# Replacements in an antibody against a DUF4926 protein

The target was a DUF4926 domain-containing protein from Alphaproteobacteria.

Target sequence: MTKVQPNLLDAVALLSDQNELGLVQGQVGTVVELLDDDFALVEFCDRDGATFSMPTLPISSLLRLSYVQVAA

Starting antibody Fv, numbered sequentially along each chain: VH: QVQLVQSGAEVKKPGSSVKVSCKASGYTSTKDLTHWVRQAPGQGLEWMGIIFLGGGRTYYNQRFKGRVTITADESTSTAYMELSSLRSEDTAVYYCARNYGSKVVIEYWGQGTLVTVSS VL: DIVMTQTPLSLSVTPGQPASISCRSSQSLTYDPGNTLLHWYLQKPGQSPQLLIYKASKRASGVPDRFSGSGSGTDFTLKISRVEAEDVGVYYCMQTIQFPYTFGQGTKLEIK

Computed backbone of the complex, before any changes:
Amino acid sequence: MTKVQPNLLDAVALLSDQNELGLVQGQVGTVVELLDDDFALVEFCDRDGATFSMPTLPISSLLRLSYVQVAA
Amino acid sequence: QVQLVQSGAEVKKPGSSVKVSCKASGYTSTKDLTHWVRQAPGQGLEWMGIIFLGGGRTYYNQRFKGRVTITADESTSTAYMELSSLRSEDTAVYYCARNYGSKVVIEYWGQGTLVTVSS
Amino acid sequence: DIVMTQTPLSLSVTPGQPASISCRSSQSLTYDPGNTLLHWYLQKPGQSPQLLIYKASKRASGVPDRFSGSGSGTDFTLKISRVEAEDVGVYYCMQTIQFPYTFGQGTKLEIK
Repeated sequence: MTKVQPNLLDAVALLSDQNELGLVQGQVGTVVELLDDDFALVEFCDRDGATFSMPTLPISSLLRLSYVQVAA
Repeated sequence: QVQLVQSGAEVKKPGSSVKVSCKASGYTSTKDLTHWVRQAPGQGLEWMGIIFLGGGRTYYNQRFKGRVTITADESTSTAYMELSSLRSEDTAVYYCARNYGSKVVIEYWGQGTLVTVSS
Repeated sequence: DIVMTQTPLSLSVTPGQPASISCRSSQSLTYDPGNTLLHWYLQKPGQSPQLLIYKASKRASGVPDRFSGSGSGTDFTLKISRVEAEDVGVYYCMQTIQFPYTFGQGTKLEIK
């Protein structure tokens, strides 16, 4: 899989479980800081919009989510 | 090399505030990070928070949230930590520290600032 | 919060002999080889902490090769192959995988 660099405030999804951090594959967070070329600080919020986790994650563990509408 | 120089020791009364400065010299990037870490006498190290200098965003150890404010002045390469509502258990040496080669690794430390809170 | 537990808390070593310090974390600090967010610091008497080892096994600039780090997951070791008088101080492990960043309690190394 080609590594895709996220931007600040991108929505990203976890490509695998991070059970030690209380996070699961597919869980969506927001990039709040870029750390080196290899890491990002990612904010995860609960259903009420409150931050419950903000781990440092390898960019390789993240899928950048697209907002581009695909023609039908 | 990066060198971090902190303001001098302070003696404070309970209930007051202290503001410690940390000036960087040598090569610095606007994306450098400044951490604040304290050490009570005879105790270990305790991380207080971080400021991202490029954007001024701050993140605090929840233990100190509401009492600590970290700021920076990029024009003077100086970071500040202010701790309010001081109590005797806040007596400690306060360190600033910076990342340089890696943003996930603290590399450079200031000389420390002793803050003594006495009644 | 991630709890970092060091053993031993105190260590007395004859000059020229090896020393080994263990650090255990309450959560894994390893994503993959090369992506372990565990670091070691030495605080010499009366000085600020100084970086020794970063990302579990990489020596910081200027650190002698008698210092080495190893481990992954939750278990990490700092080794000094031949202790010298200048190695006296308190050794700390630190994690940077999530806020708040946390340190181990410290291991005081003394010369016997």

All structures and outcomes here were computed, and none was confirmed by experiment.

## Heavy R to L at position 57

Replacing heavy R57 with L gave a predicted loss. The arginine had lain against target E33 and formed a salt bridge with it, whereas the leucine could not be placed reliably. A positive charge probably suited this acidic surface better.

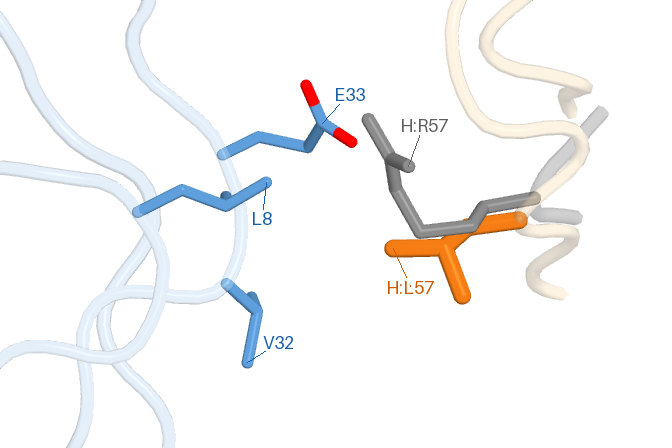
Heavy R to L at position 57 near target L8, V32 and E33, with the old side chain gray, the new one orange and target residues blue. Only one of the repeated predictions is pictured each time, with dashes for its possible hydrogen bonds; some don't hold up in repeat predictions, and the text doesn't count them.

## Heavy G to L at position 55 and R to Y at position 57

This pair was computed to be unfavorable. Heavy L55 reached target L8 and V32, where glycine had made no stable contact. Heavy Y57 also touched V32, but the salt bridge to target E33 vanished, as did heavy Y59's hydrogen bond to it. Those polar losses may have outweighed the added packing.

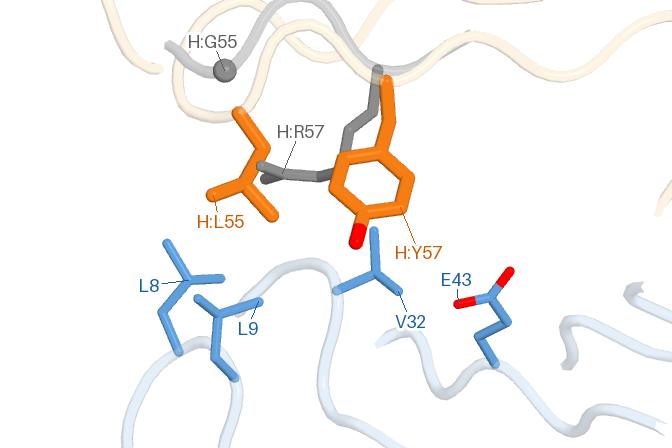
Heavy L55 and Y57 near target L8, L9, V32 and E43, with the old binder overlaid on the new pose.

## Heavy S to N at position 102

Predicted binding was essentially unchanged with heavy N102. Serine had hydrogen-bonded to target D36; asparagine bonded to it backbone to backbone and rested against target L35 and D36. Heavy R57 lost its salt bridge to target E33, perhaps offsetting the new contacts.

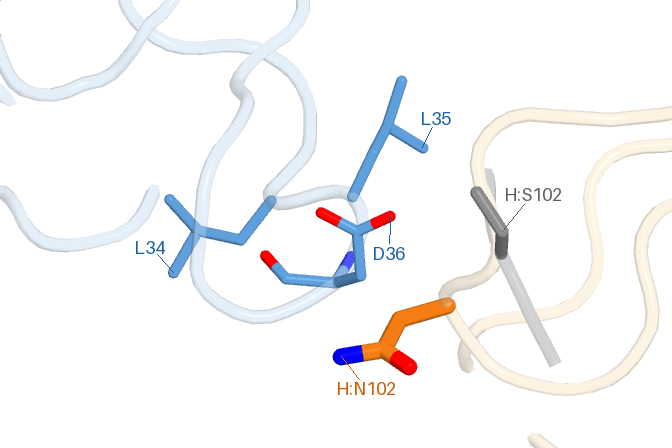
Heavy N102 near target L34, L35 and D36, with the old binder superimposed.

## Heavy V to H at position 104 and light Y to H at position 31

The two histidines were predicted to diminish binding. Heavy H104 gained a backbone hydrogen bond to target D36 but lost valine's contact with target F39, while light H31 gave up tyrosine's packing against target Q18 and T56. Either loss could have mattered.

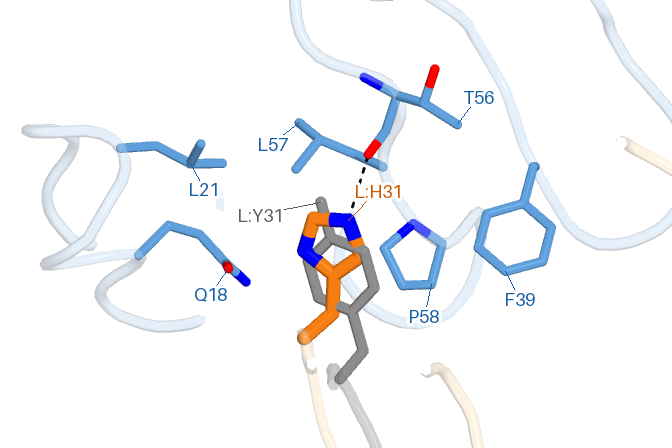
The light H31 replacement near target Q18, T56, L57 and P58.

## Light S to T at position 28 and K to D at position 55

A predicted loss followed these replacements. Light T28 stayed against target E20 and added a backbone hydrogen bond, while light D55 lost lysine's glancing contact with target F39. An added negative charge may have been unwelcome near the target's acidic residues.

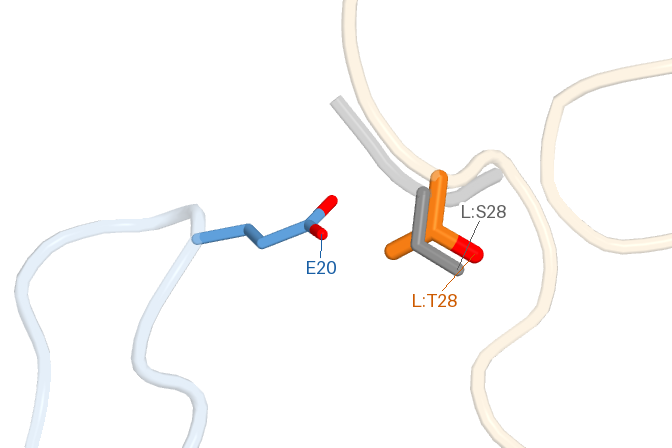
The light T28 replacement beside target E20.

## Light Y to I at position 31 and N to S at position 35

This mutant was computed to be unfavorable. Light S35 preserved the contact with target F39. Light I31 still met target L57 and P58, but lost Q18 and T56, including the hydrogen bond to the T56 backbone. That suggested a need for tyrosine's reach and polarity.

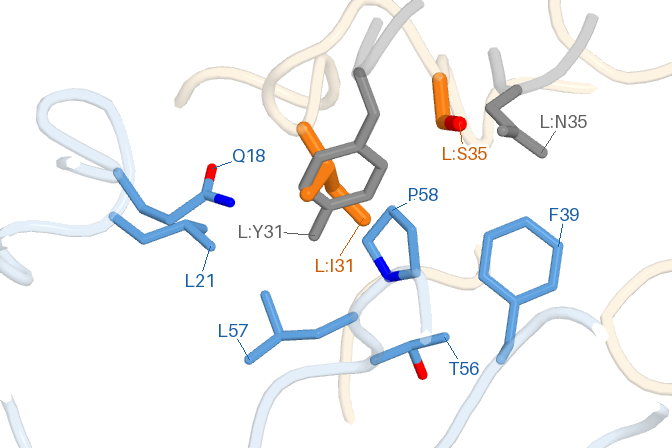
The light I31 and S35 replacements near target Q18, F39, T56 and P58.

## Heavy Y to K at position 59 and light Y to H at position 31

Exchanging both tyrosines was predicted to diminish binding. Heavy Y59 had hydrogen-bonded to target E33 and covered target L41 and M54, and light Y31 had spanned target Q18 and T56 through P58. Neither new residue was placed with confidence, leaving the cause uncertain.

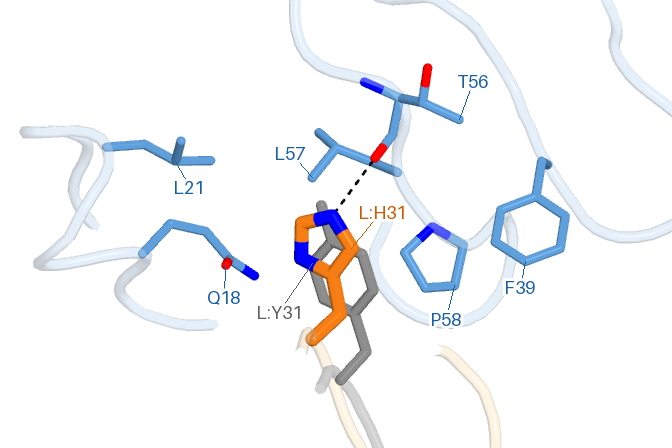
The light H31 replacement with target Q18, T56, L57 and P58.

## Heavy S to K at position 102

Heavy K102 brought a predicted gain and was carried forward. In place of serine's hydrogen bond to target D36, lysine made a backbone-to-backbone bond there and reached target E33 with a salt bridge. Heavy R57 left E33 and paired with target E43. Engaging both acids plausibly explained the improvement.

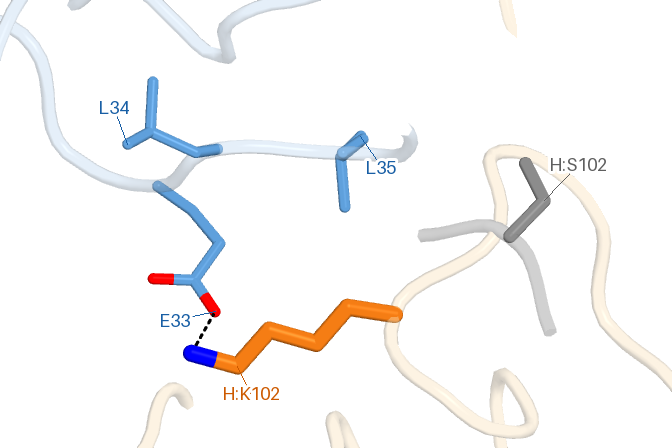
Heavy K102 near target E33, L34 and L35, with the old binder superimposed.

## Heavy R to K at position 57

This replacement was computed to be neutral against the best design so far, so arginine stayed. Heavy K57 preserved both the contact with target V32 and the salt bridge to target E43, suggesting that either positive side chain could serve.

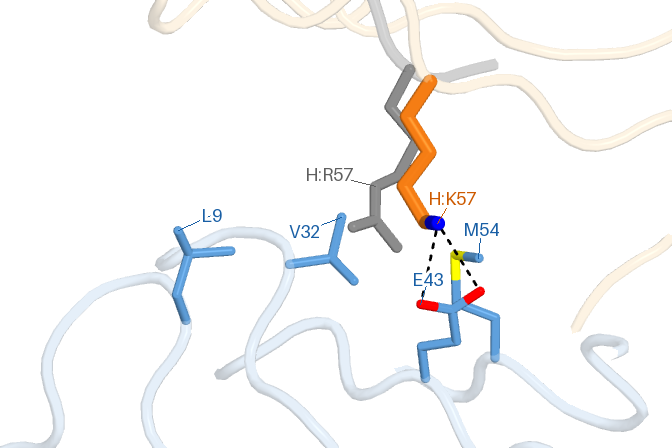
The heavy K57 replacement near target L9, V32, E43 and M54.

## Heavy K to T at position 103

Heavy T103 left predicted binding about level and was not kept. Lysine had only grazed target L35 and D36 in the best design so far, and threonine settled against D36. Neither side chain appeared to contribute much.

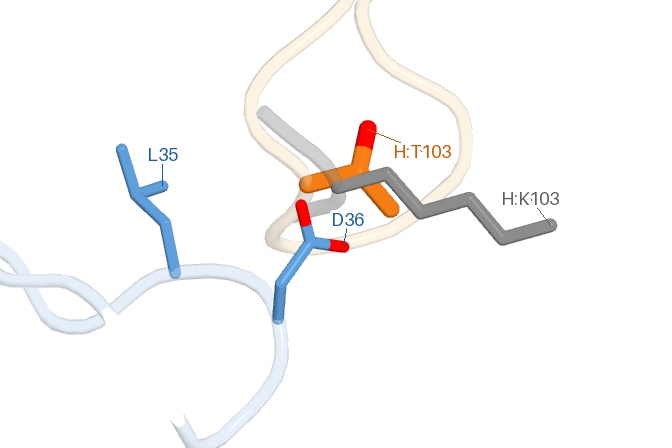
The heavy T103 replacement beside target L35 and D36.

## Light T to N at position 96 and F to L at position 99

Together these produced a predicted loss. Light N96 made a backbone hydrogen bond to target T56, which threonine had only brushed. Light L99 kept target M54 but lost target L41, so the larger aromatic ring may have covered this hydrophobic patch better.

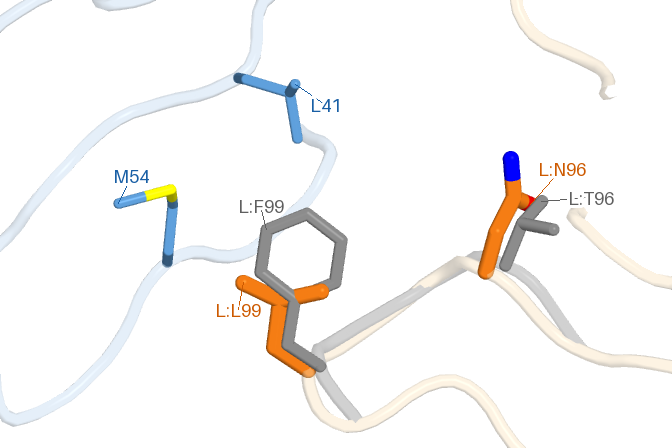
The light L99 and N96 replacements with target L41 and M54.

## Heavy F to L at position 52

Heavy L52 was predicted to boost binding and joined the best design so far. Phenylalanine had touched target V32, E33, L41 and M54; leucine retained only V32 and L41. Nearby, however, heavy Y59 gained packing and a hydrogen bond with target E43. The smaller residue may have let its neighbors settle more closely.

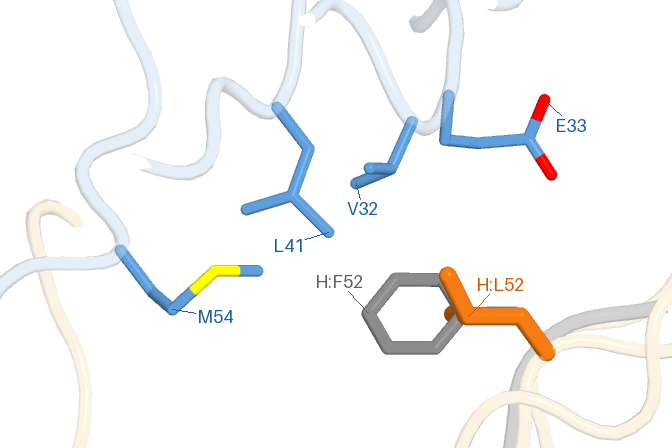
The heavy L52 replacement among target V32, E33, L41 and M54.

## Heavy K to R at position 31

Computed binding hardly moved with heavy R31, and lysine remained. Arginine traded a faint contact with target E33 for packing against target L8, while heavy K102 lost its salt bridge to E33. The effects may have canceled.

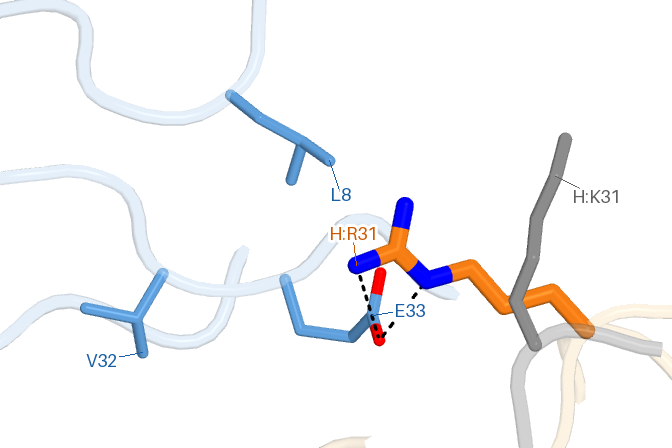
The heavy R31 replacement near target L8, V32 and E33.

## Heavy T to S at position 30 and light I to L at position 97

This combination was computed to be unfavorable. Heavy position 30 had no lasting target contact before or after. Light L97 kept the backbone bond to target T56 and reached target L21, but light Y31 lost L21 and light S28 stopped packing against target E20.

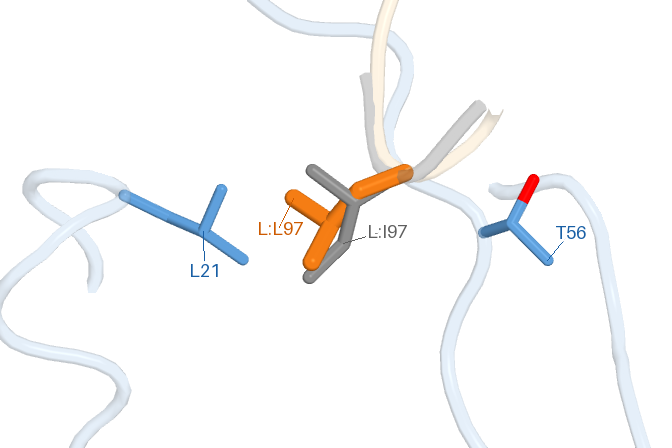
The light L97 replacement near target L21 and T56.

## Light I to L at position 97

Alone, light L97 also gave a predicted loss. It again gained target L21 as the same light Y31 and S28 contacts disappeared, and light F99 lost its backbone bond to target M54. Leucine's different branching seemed to unsettle the surrounding residues.

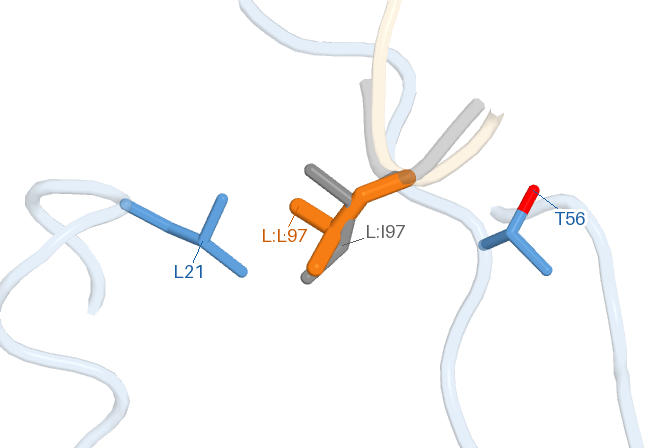
The light L97 replacement with target L21 and T56.

## Heavy G to L at position 55 and G to Y at position 101

Replacing both glycines was computed to be favorable, and both changes were kept. Neither glycine had held a stable target contact. Heavy L55 now met the hydrophobic target residues L8, L9 and V32, while heavy Y101 found no steady partner. Leucine was the likelier contributor, though no mutant isolated it.

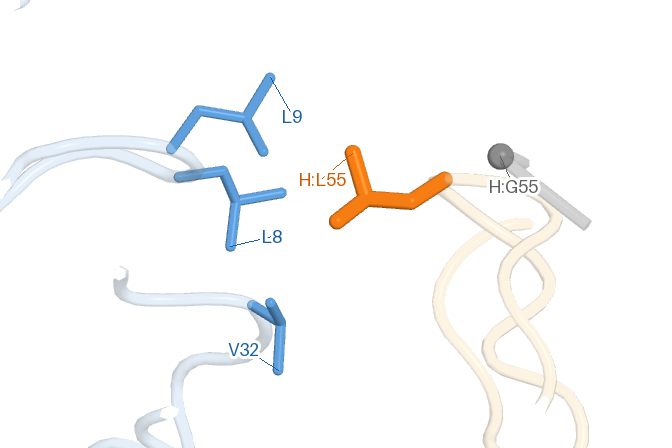
The heavy L55 replacement near target L8, L9 and V32.

## Heavy V to L at position 104 and light Q to K at position 27

This mutant showed a predicted gain and became the best design so far. Heavy L104 retained target D36 and F39 but lost target L35. Light K27 kept the hydrogen bond to the backbone of target E20 without glutamine's packing, and light I97 gained target L21. These contacts did not clearly explain the result, although lysine's charge may have suited E20.

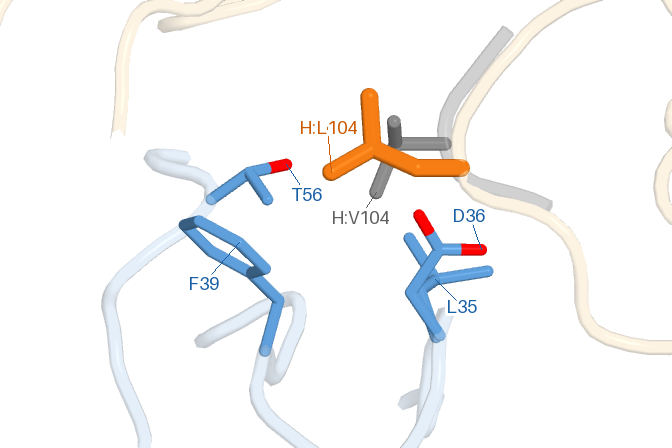
The heavy L104 replacement near target L35, D36, F39 and T56.

## Heavy L to Y at position 52

Heavy Y52 was predicted to diminish binding sharply. It added target M54 to leucine's contacts with target V32 and L41, but heavy L33 lost target E33 and light F99 lost its backbone bond to M54. As with phenylalanine, a ring here may have crowded the interface.

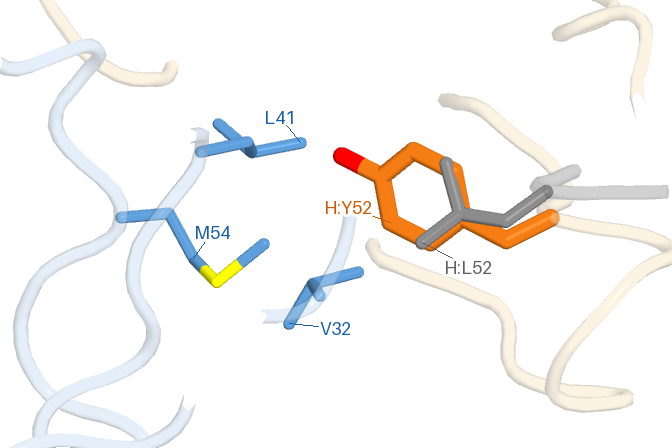
The heavy Y52 replacement near target V32, L41 and M54.

## The resulting design

The best design overall carried heavy L52, L55, Y101, K102 and L104 with light K27. It showed a large predicted gain over the start, and its interface was modelled with confidence.

Final sequences: VH: QVQLVQSGAEVKKPGSSVKVSCKASGYTSTKDLTHWVRQAPGQGLEWMGIILLGLGRTYYNQRFKGRVTITADESTSTAYMELSSLRSEDTAVYYCARNYYKKLVIEYWGQGTLVTVSS VL: DIVMTQTPLSLSVTPGQPASISCRSSKSLTYDPGNTLLHWYLQKPGQSPQLLIYKASKRASGVPDRFSGSGSGTDFTLKISRVEAEDVGVYYCMQTIQFPYTFGQGTKLEIK

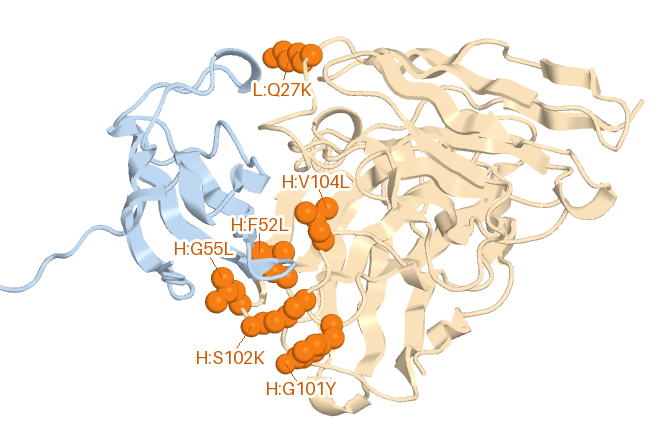
The whole final complex, with the target pale blue, the binder pale orange and changed side chains as orange spheres.

## What this target wanted from a binder

The predictions favored leucines against the hydrophobic patch around target V32: at heavy 52 and, less certainly, heavy 55. For the target's acids they favored a positive residue at heavy 57, facing E43, and lysine at heavy 102, near E33 and D36, although its salt bridge did not persist in the final model. Light K55 paired with target D36, and light K27 bonded to the backbone of target E20.

Aromatic residues at heavy 59, light 31 and light 99 carried much of the packing around target L41 and M54 through P58, while heavy L104 covered target F39. Backbone hydrogen bonds tied heavy 102 and 104 to target D36, and light 97 and 99 to target T56 and M54.

The predictions disfavored aromatic rings at heavy 52, uncharged residues at heavy 57 and leucine at light 97. Replacing the three aromatic residues or putting an acid at light 55 also accompanied predicted losses, though only paired replacements tested those changes.